# Mutating a minibinder against an FkbM family methyltransferase

The target is an FkbM family methyltransferase from Xanthomonadaceae, possibly a single domain of it. The site combines a helix, several strands and neighboring loops, and offers both hydrophobic and charged side chains.

Target sequence: MSRRIGAQGHVYAFEPLQVMAEKLRQTLAEERIANVSVQALALGQKDETAEFVIAVDALEYSGLKERIFDSETRVERTKVEVRRLDDVIDNSLPVRYIKIDTEGGEWGVLRGAERILRKWRPFISFEFGANSYAAYNVDPLAVHAFLTGIGYQVMDINRTPLGATEFAESSRRQEVWDYLAVPEMD

Starting binder, 69 residues: MSEELKIDVEVKPYVTEEGAILLELIKVTNSKGEEVDLSELSDEQMIELTQKVVEKTKEAKKKLKEAKQ

Computed backbone of the complex, before any changes:
């Protein structure tokens, strides 16, 4: 699953696995899409080499990425490079939109992007749910406090504004999986 | 006063031996049919865009699941 950041008609995509990053580049070329730069790294709170869990099985030949997330599968572990968004994107480049779907690493991505979030005030969409973030020991109250503390309003994909408690409860119930952080006006 | 912008979202699945890729294609055009950058969208229009992306992604994933049957 690609992570996308849109800036002035250009997209920066981050795919931690080298083989998938290369396949994404090939697919983009076949579709003649020229405005995407793909980097084979994960985004997170700090620069490091980290272990990445791959759901590997006798792979299904269609629809596999989503069903691997939803089914019990054999897993492998590999090493990936982790970088802070603030350290890999030119600070002079305006950022309008950030989409985060890291299967539990969303908090780390947000913390690694604080300079861009403060400077460029991008609209943020992110997946968030206890089934994903529990392994990262994430406190949803801390996520909400961070975003609101830098001037964002938090809501779910259905446009329901969420206070800290409501956000945390929503992320635990997982009736919705997608959330928005909207920069506050004025 | 609000500018009418057309937001078209398509999500294309690609199945590879390494896994599936969902390519999210977003095109925003003004009333003259000219493509504009995402910076032209208001916050409200960005919410609409995001809702469409989520909807189309779910549709693409559902089609992949049904085609397996």
């Amino acid at each position: 699953m690609s992570r996308r950041i849109g800036a002035q008609g250009h997209v920066y995509a981050f795919e931690p696995l080298q083989v998938m990053a290369e396949k994404l580049r090939q697919t983009l070329a076949e579709e003649r899409i020229a405005n995407v730069s793909v980097q084979a790294l994960a985004l997170g709170q700090k620069d490091e080499t980290a272990e990445f869990v791959i759901a590997v099985d006798a792979l299904e030949y269609s629809g596999l990425k989503e069903r691997i997330f939803d089914s019990e599968t054999r897993v492998e572990r590999t090493k990936v490079e982790v970088r802070r968004l603030d350290d890999v994107i030119d600070n002079s480049l305006p950022v309008r939109y950030i989409k985060i779907d890291t299967e539990g690493g969303e908090w780390g991505v947000l913390r690694g992007a604080e300079r861009i979030l403060r400077k460029w005030r991008p609209f943020i969409s992110f997946e968030f749910g206890a089934n994903s973030y529990a392994a990262y020991n994430v406190d949803p109250l801390a996520v909400h406090a961070f975003l609101t503390g830098i001037g964002y309003q938090v809501m779910d994909i259905n446009r329901t504004p969420l206070g800290a408690t409501e956000f945390a409860e929503s992320s635990r119930r997982q009736e919705v999986w997608d959330y928005l952080a909207v920069p506050e006006m004025d | 006063m609000s500018e009418e912008l057309k937001i078209d979202v398509e999500v294309k699945p690609y199945v590879t031996e390494e896994g599936a890729i969902l390519l999210e294609l977003i095109k925003v055009t003004n009333s003259k049919g000219e493509e504009v950058d995402l910076s032209e969208l208001s916050d409200e229009q960005m919410i609409e865009l995001t809702q469409k992306v989520v909807e189309k992604t779910k549709e693409a994933k559902k089609k992949l699941k049904e085609a397996k049957q």

The structures and binding changes described here are all computed, and none is measured. Each variant is built on the running best, initially the starting binder, and compared with it.

## Met46Pro

What happens when proline replaces Met46 in the binder's helix?

Met46Pro is predicted to destabilize the complex greatly. Methionine lies against the target's Arg96, Tyr97 and Phe123, whereas the variant cannot be placed reliably. Proline lacks both methionine's reach and a backbone amide hydrogen, so it probably gives up this packing and distorts the helix.

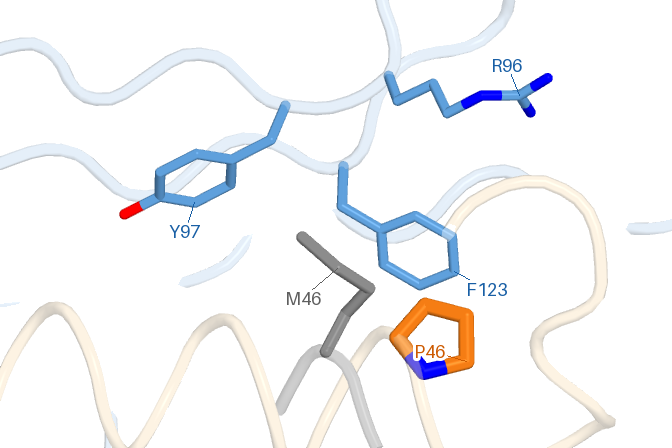
Met46Pro near target Arg96, Tyr97 and Phe123, with the old side chain gray, the new one orange and target residues blue. Throughout, dashed lines are the polar contacts of just the one model drawn; only those that persist from model to model count as bonds in the text.

## Glu24Ser

How does Glu24Ser, in the binder's second strand, fare?

Predicted stability is about the same. Glutamate's salt bridge with target Lys99 disappears, and serine finds no lasting partner. The binder shifts, bringing its Ile26 against target Tyr97, which may compensate.

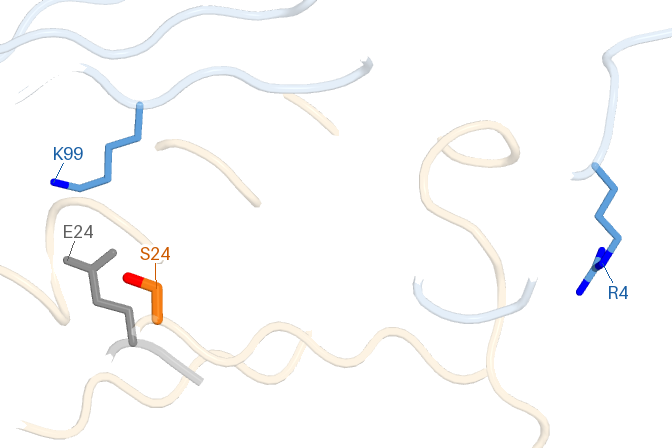
Glu24Ser with target Arg4 and Lys99.

## Leu64Ala

What follows from Leu64Ala, near the end of the binder's helix?

This mutation is predicted to leave stability essentially unchanged. Neither side chain touches the target consistently. The binder repositions, its Lys61 and Lys65 forming salt bridges with target Asp101 and Glu60, without a net benefit.

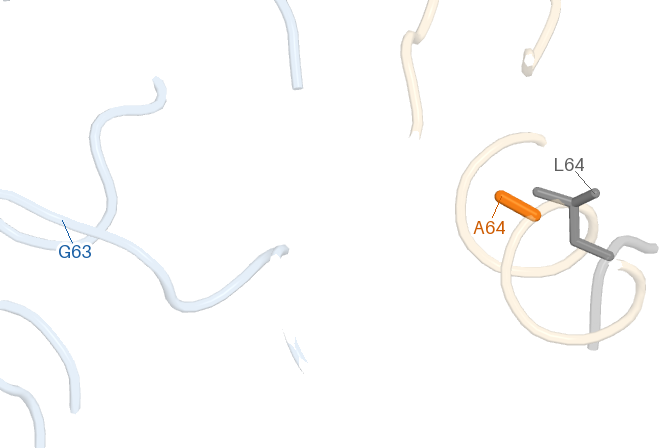
Leu64Ala with target Gly63.

## Leu41Trp

What does Leu41Trp do in the loop before the binder's helix?

A large destabilization is predicted. Leu41 makes a backbone hydrogen bond to target Arg96, but with tryptophan no dependable binding arrangement emerges. The bulky ring may disturb the loop shape that presents this backbone.

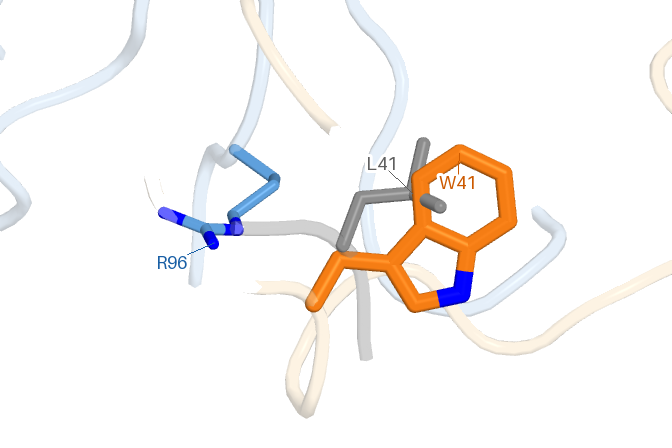
Leu41Trp with target Arg96.

## Glu24Gln + Leu38Gln + Thr50Trp + Lys65Tyr

What is the joint effect of Glu24Gln + Leu38Gln + Thr50Trp + Lys65Tyr?

Together they are predicted to destabilize the complex severely, leaving the binder's placement uncertain. Beforehand, binder Glu24 pairs with target Lys99, Leu38 hydrogen-bonds through its backbone to target Arg96, Thr50 rests on target Leu180, and Lys65 has no regular partner. Crowding by tryptophan is plausible, but no single mutation can be blamed.

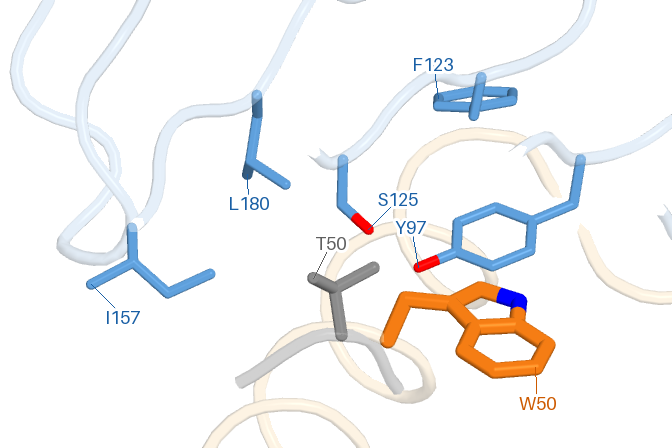
Thr50Trp among target Tyr97, Phe123, Ser125, Ile157 and Leu180.

## Ile21Phe

How does the complex respond to Ile21Phe in the binder's second strand?

Ile21Phe is predicted to stabilize it, and the variant becomes the running best. Isoleucine sits against target Met20, Lys23 and Leu24, while phenylalanine only grazes target Met1. As the binder shifts, its Tyr14, Ala20 and Leu22 gain contacts with target Leu28, Leu59 and Leu24, respectively, although its Thr16 and Glu18 lose theirs. The benefit may come from this resettling, since the ring's own contacts do not explain it.

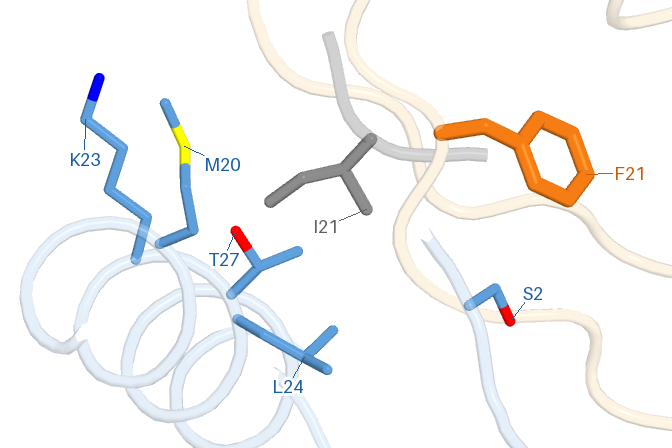
Ile21Phe with target Met20, Lys23, Leu24 and Thr27.

## Ile47Ala

What comes of Ile47Ala in the binder's helix?

The complex is predicted to be destabilized. Isoleucine reaches target Phe123, Arg159 and Val182, but alanine retains only Arg159. A methyl group is probably too small to cover this largely hydrophobic patch.

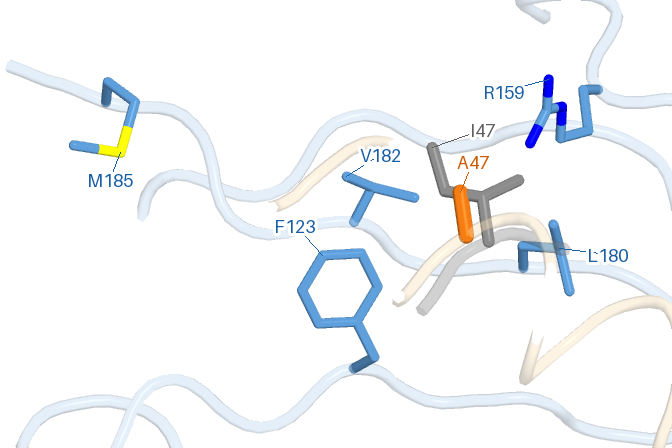
Ile47Ala with target Phe123, Arg159 and Val182.

## Thr50Ser

And Thr50Ser, one helical turn along?

The prediction is a more stable complex, so Ser50 joins Phe21 in the running best. Threonine now touches target Tyr97 and Leu180, and serine keeps only Leu180. Elsewhere, binder Phe21 settles against target Met20, and binder Thr16 and Glu18 regain target Lys23 and Val19, while the contacts gained with Ile21Phe fade. Removing a methyl group may let the helix seat more comfortably.

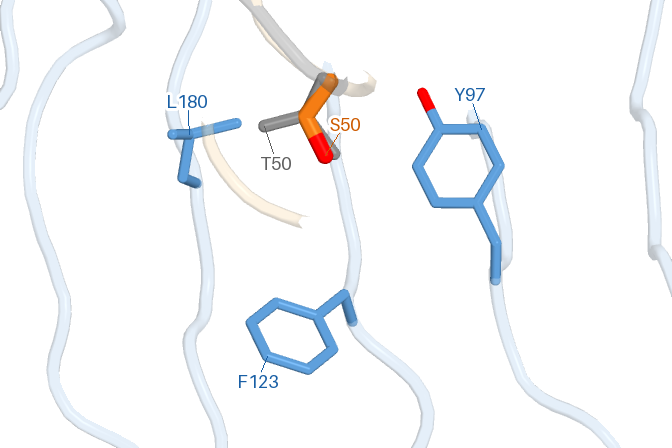
Thr50Ser with target Tyr97, Phe123 and Leu180.

## Glu18Asn + Phe21Tyr + Leu22Ala + Leu49Ile

Where does Glu18Asn + Phe21Tyr + Leu22Ala + Leu49Ile lead?

This variant is predicted to destabilize the complex substantially. Binder residue 18 leaves target Val19 and merely brushes Val56 and Asp57. Residue 21 keeps target Met20 but trades Lys23, Leu24 and Thr27 for Met1 and Leu59, hydrogen-bonding to the Met1 backbone. Residue 22 loses its backbone hydrogen bond to target Arg4, and residue 49 loses target Tyr97. Poorer packing on the target helix may contribute, though the individual effects cannot be separated.

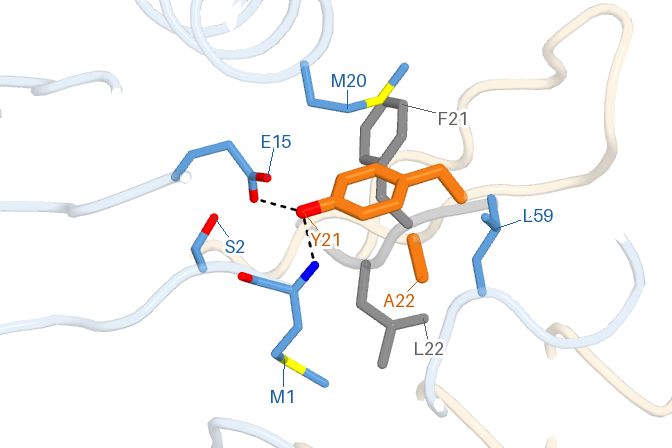
Phe21Tyr and Leu22Ala near target Met1, Met20 and Leu59, with the old binder laid onto the new pose.

## Tyr14Thr + Ala20Val + Glu24Pro + Lys58Ile

What about Tyr14Thr + Ala20Val + Glu24Pro + Lys58Ile?

The combination is predicted to stabilize the complex, and all four mutations pass into the running best. In the binder's first strand, Tyr14 touches target Thr27 and hydrogen-bonds to Glu31, whereas Thr14 lies against target Met20, Lys23 and Leu24. Binder residue 20 remains at the fringe. Pro24 gives up salt bridges with target Arg4 and Lys99, and Ile58, in the helix, gives up one with target Asp178.

Meanwhile, binder Thr16 gains target Met20, and binder Phe21 reaches target Ala13. Better nonpolar packing may outweigh the lost charge pairs, but the credit belongs to the whole set.

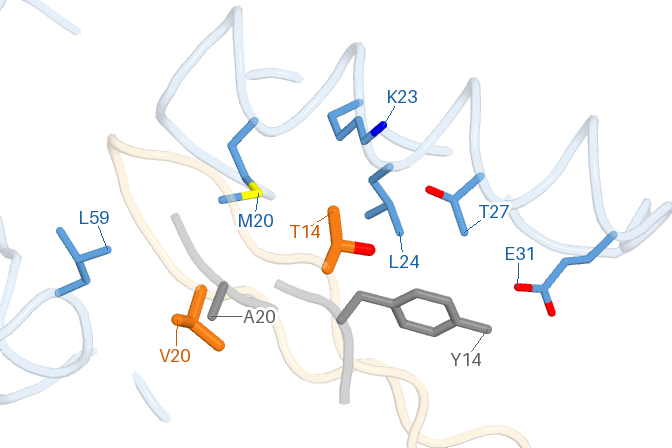
Tyr14Thr and Ala20Val with target Met20, Lys23, Leu24, Thr27, Glu31 and Leu59.

## Glu18Asn

What does Glu18Asn do alone, in the loop between the binder's strands?

No appreciable change in stability is predicted. Asparagine touches target Val19 as glutamate does, although binder Thr14 and Phe21 lose target Met20. The negative charge seems dispensable in this background.

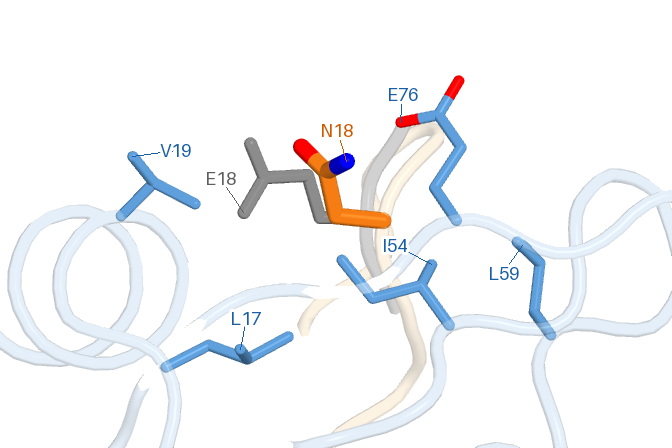
Glu18Asn with target Leu17, Val19 and Leu59.

## Thr14Phe

How does Thr14Phe in the binder's first strand compare?

The two complexes are predicted to be similarly stable. Phenylalanine keeps target Leu24 and exchanges Met20 and Lys23 for Thr27. The target helix apparently accommodates either size, so a smaller residue 14 is unlikely to be the whole reason for the earlier gain.

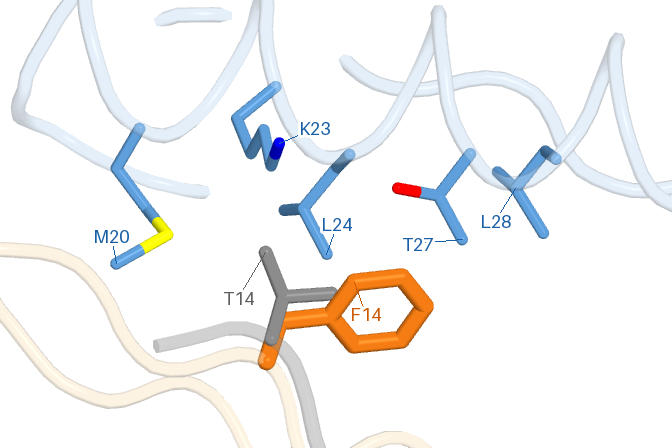
Thr14Phe with target Met20, Lys23, Leu24 and Thr27.

## Leu41Val

What results from Leu41Val in the binder's loop?

Leu41Val is predicted neither to stabilize nor to destabilize the complex noticeably. The backbone hydrogen bond to target Arg96 survives, and binder Asp43 gains a salt bridge with that arginine. Given the tryptophan result, a modest aliphatic side chain probably suffices to keep the loop in shape.

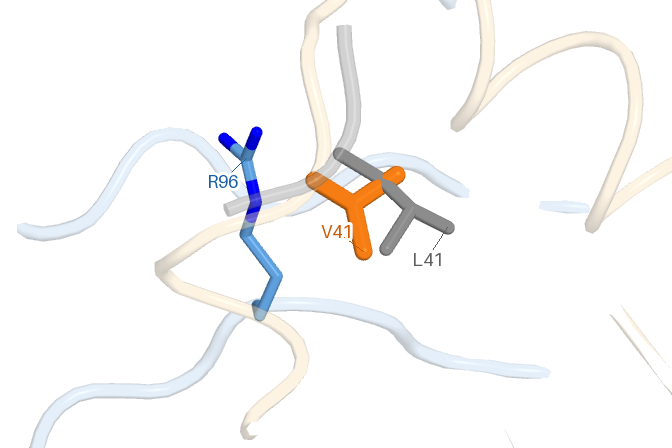
Leu41Val with target Arg96.

## Asp43Asn

What is the effect of Asp43Asn, early in the binder's helix?

Stability is predicted to hold roughly steady. These similarly shaped side chains both rest against target Phe123, a contact that seems to need no charge.

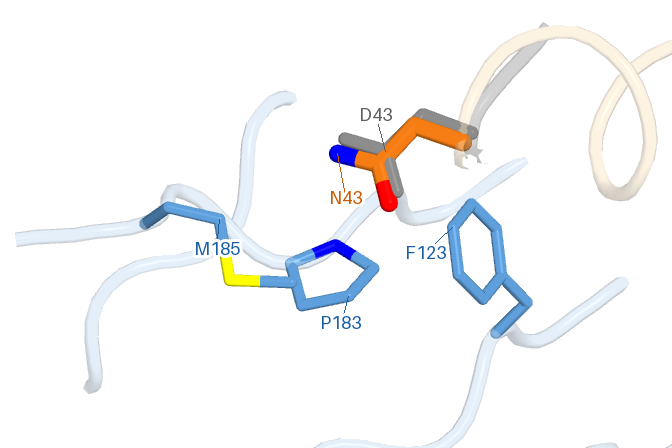
Asp43Asn with target Phe123, Pro183 and Met185.

## Glu18Asp + Gly19Ser + Met46Phe + Gln51Asp

How does Glu18Asp + Gly19Ser + Met46Phe + Gln51Asp turn out?

These mutations are predicted to destabilize the complex sharply, and no trustworthy placement is found. In the running best, binder Glu18 touches target Val19, and Gly19 skims target Met20 and Leu59. Binder Met46 covers target Arg96, Tyr97 and Phe123, while Gln51 hydrogen-bonds to target Arg159 and the Ile157 backbone. Rigid phenylalanine may fit poorly, and aspartate is shorter than glutamine and lacks its hydrogen-bond donor, but neither explanation is tested alone.

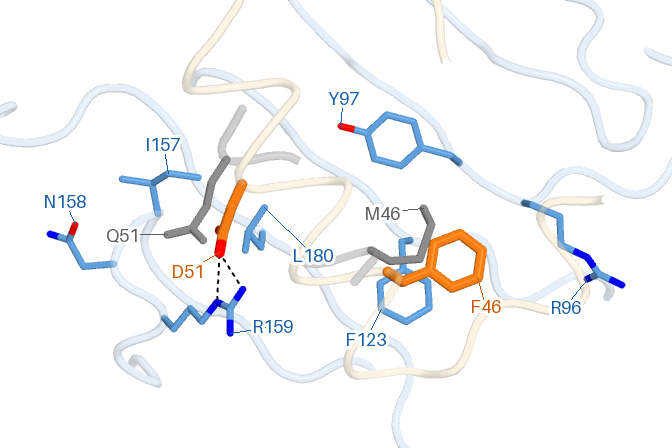
Gln51Asp and Met46Phe with target Arg96, Tyr97, Phe123, Ile157 and Arg159.

## What this target wants from a binder

The overall best carries Tyr14Thr + Ala20Val + Ile21Phe + Glu24Pro + Thr50Ser + Lys58Ile. It is predicted to form a far more stable complex than the starting binder, with a confidently modelled interface.

Final binder: MSEELKIDVEVKPTVTEEGVFLLPLIKVTNSKGEEVDLSELSDEQMIELSQKVVEKTIEAKKKLKEAKQ

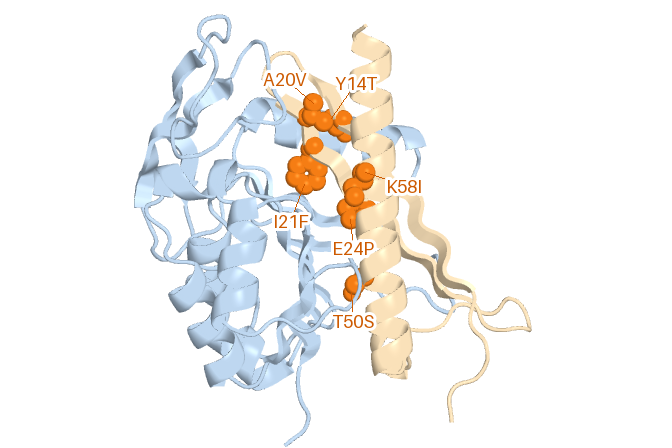
The whole final complex, with the target pale blue, the binder pale orange and side chains that differ from the start as orange spheres.

The predictions favor a binder helix that covers the hydrophobic surface of target Tyr97, Phe123, Leu180 and Val182, using methionine at 46, a sizeable aliphatic residue at 47 and a small serine at 50. Binder Gln51 adds hydrogen bonds, and binder Glu44, Lys61 and Lys65 add salt bridges, though their individual worth is not isolated. The binder's loop holds target Arg96 through the backbones of residues 38 and 41, with leucine or valine suiting 41.

On the binder's strands, the predictions favor phenylalanine over isoleucine at 21, ultimately lying against target Met20 and Leu24, and accept threonine or phenylalanine at 14. Negative charges at binder positions 18, 24 and 43 appear optional, as does leucine at 64. The changes to avoid are proline at 46, tryptophan at 41 and alanine at 47. Tryptophan at 50, tyrosine at 21, phenylalanine at 46 and aspartate at 51 warrant caution, but appear only within combinations predicted to destabilize the complex.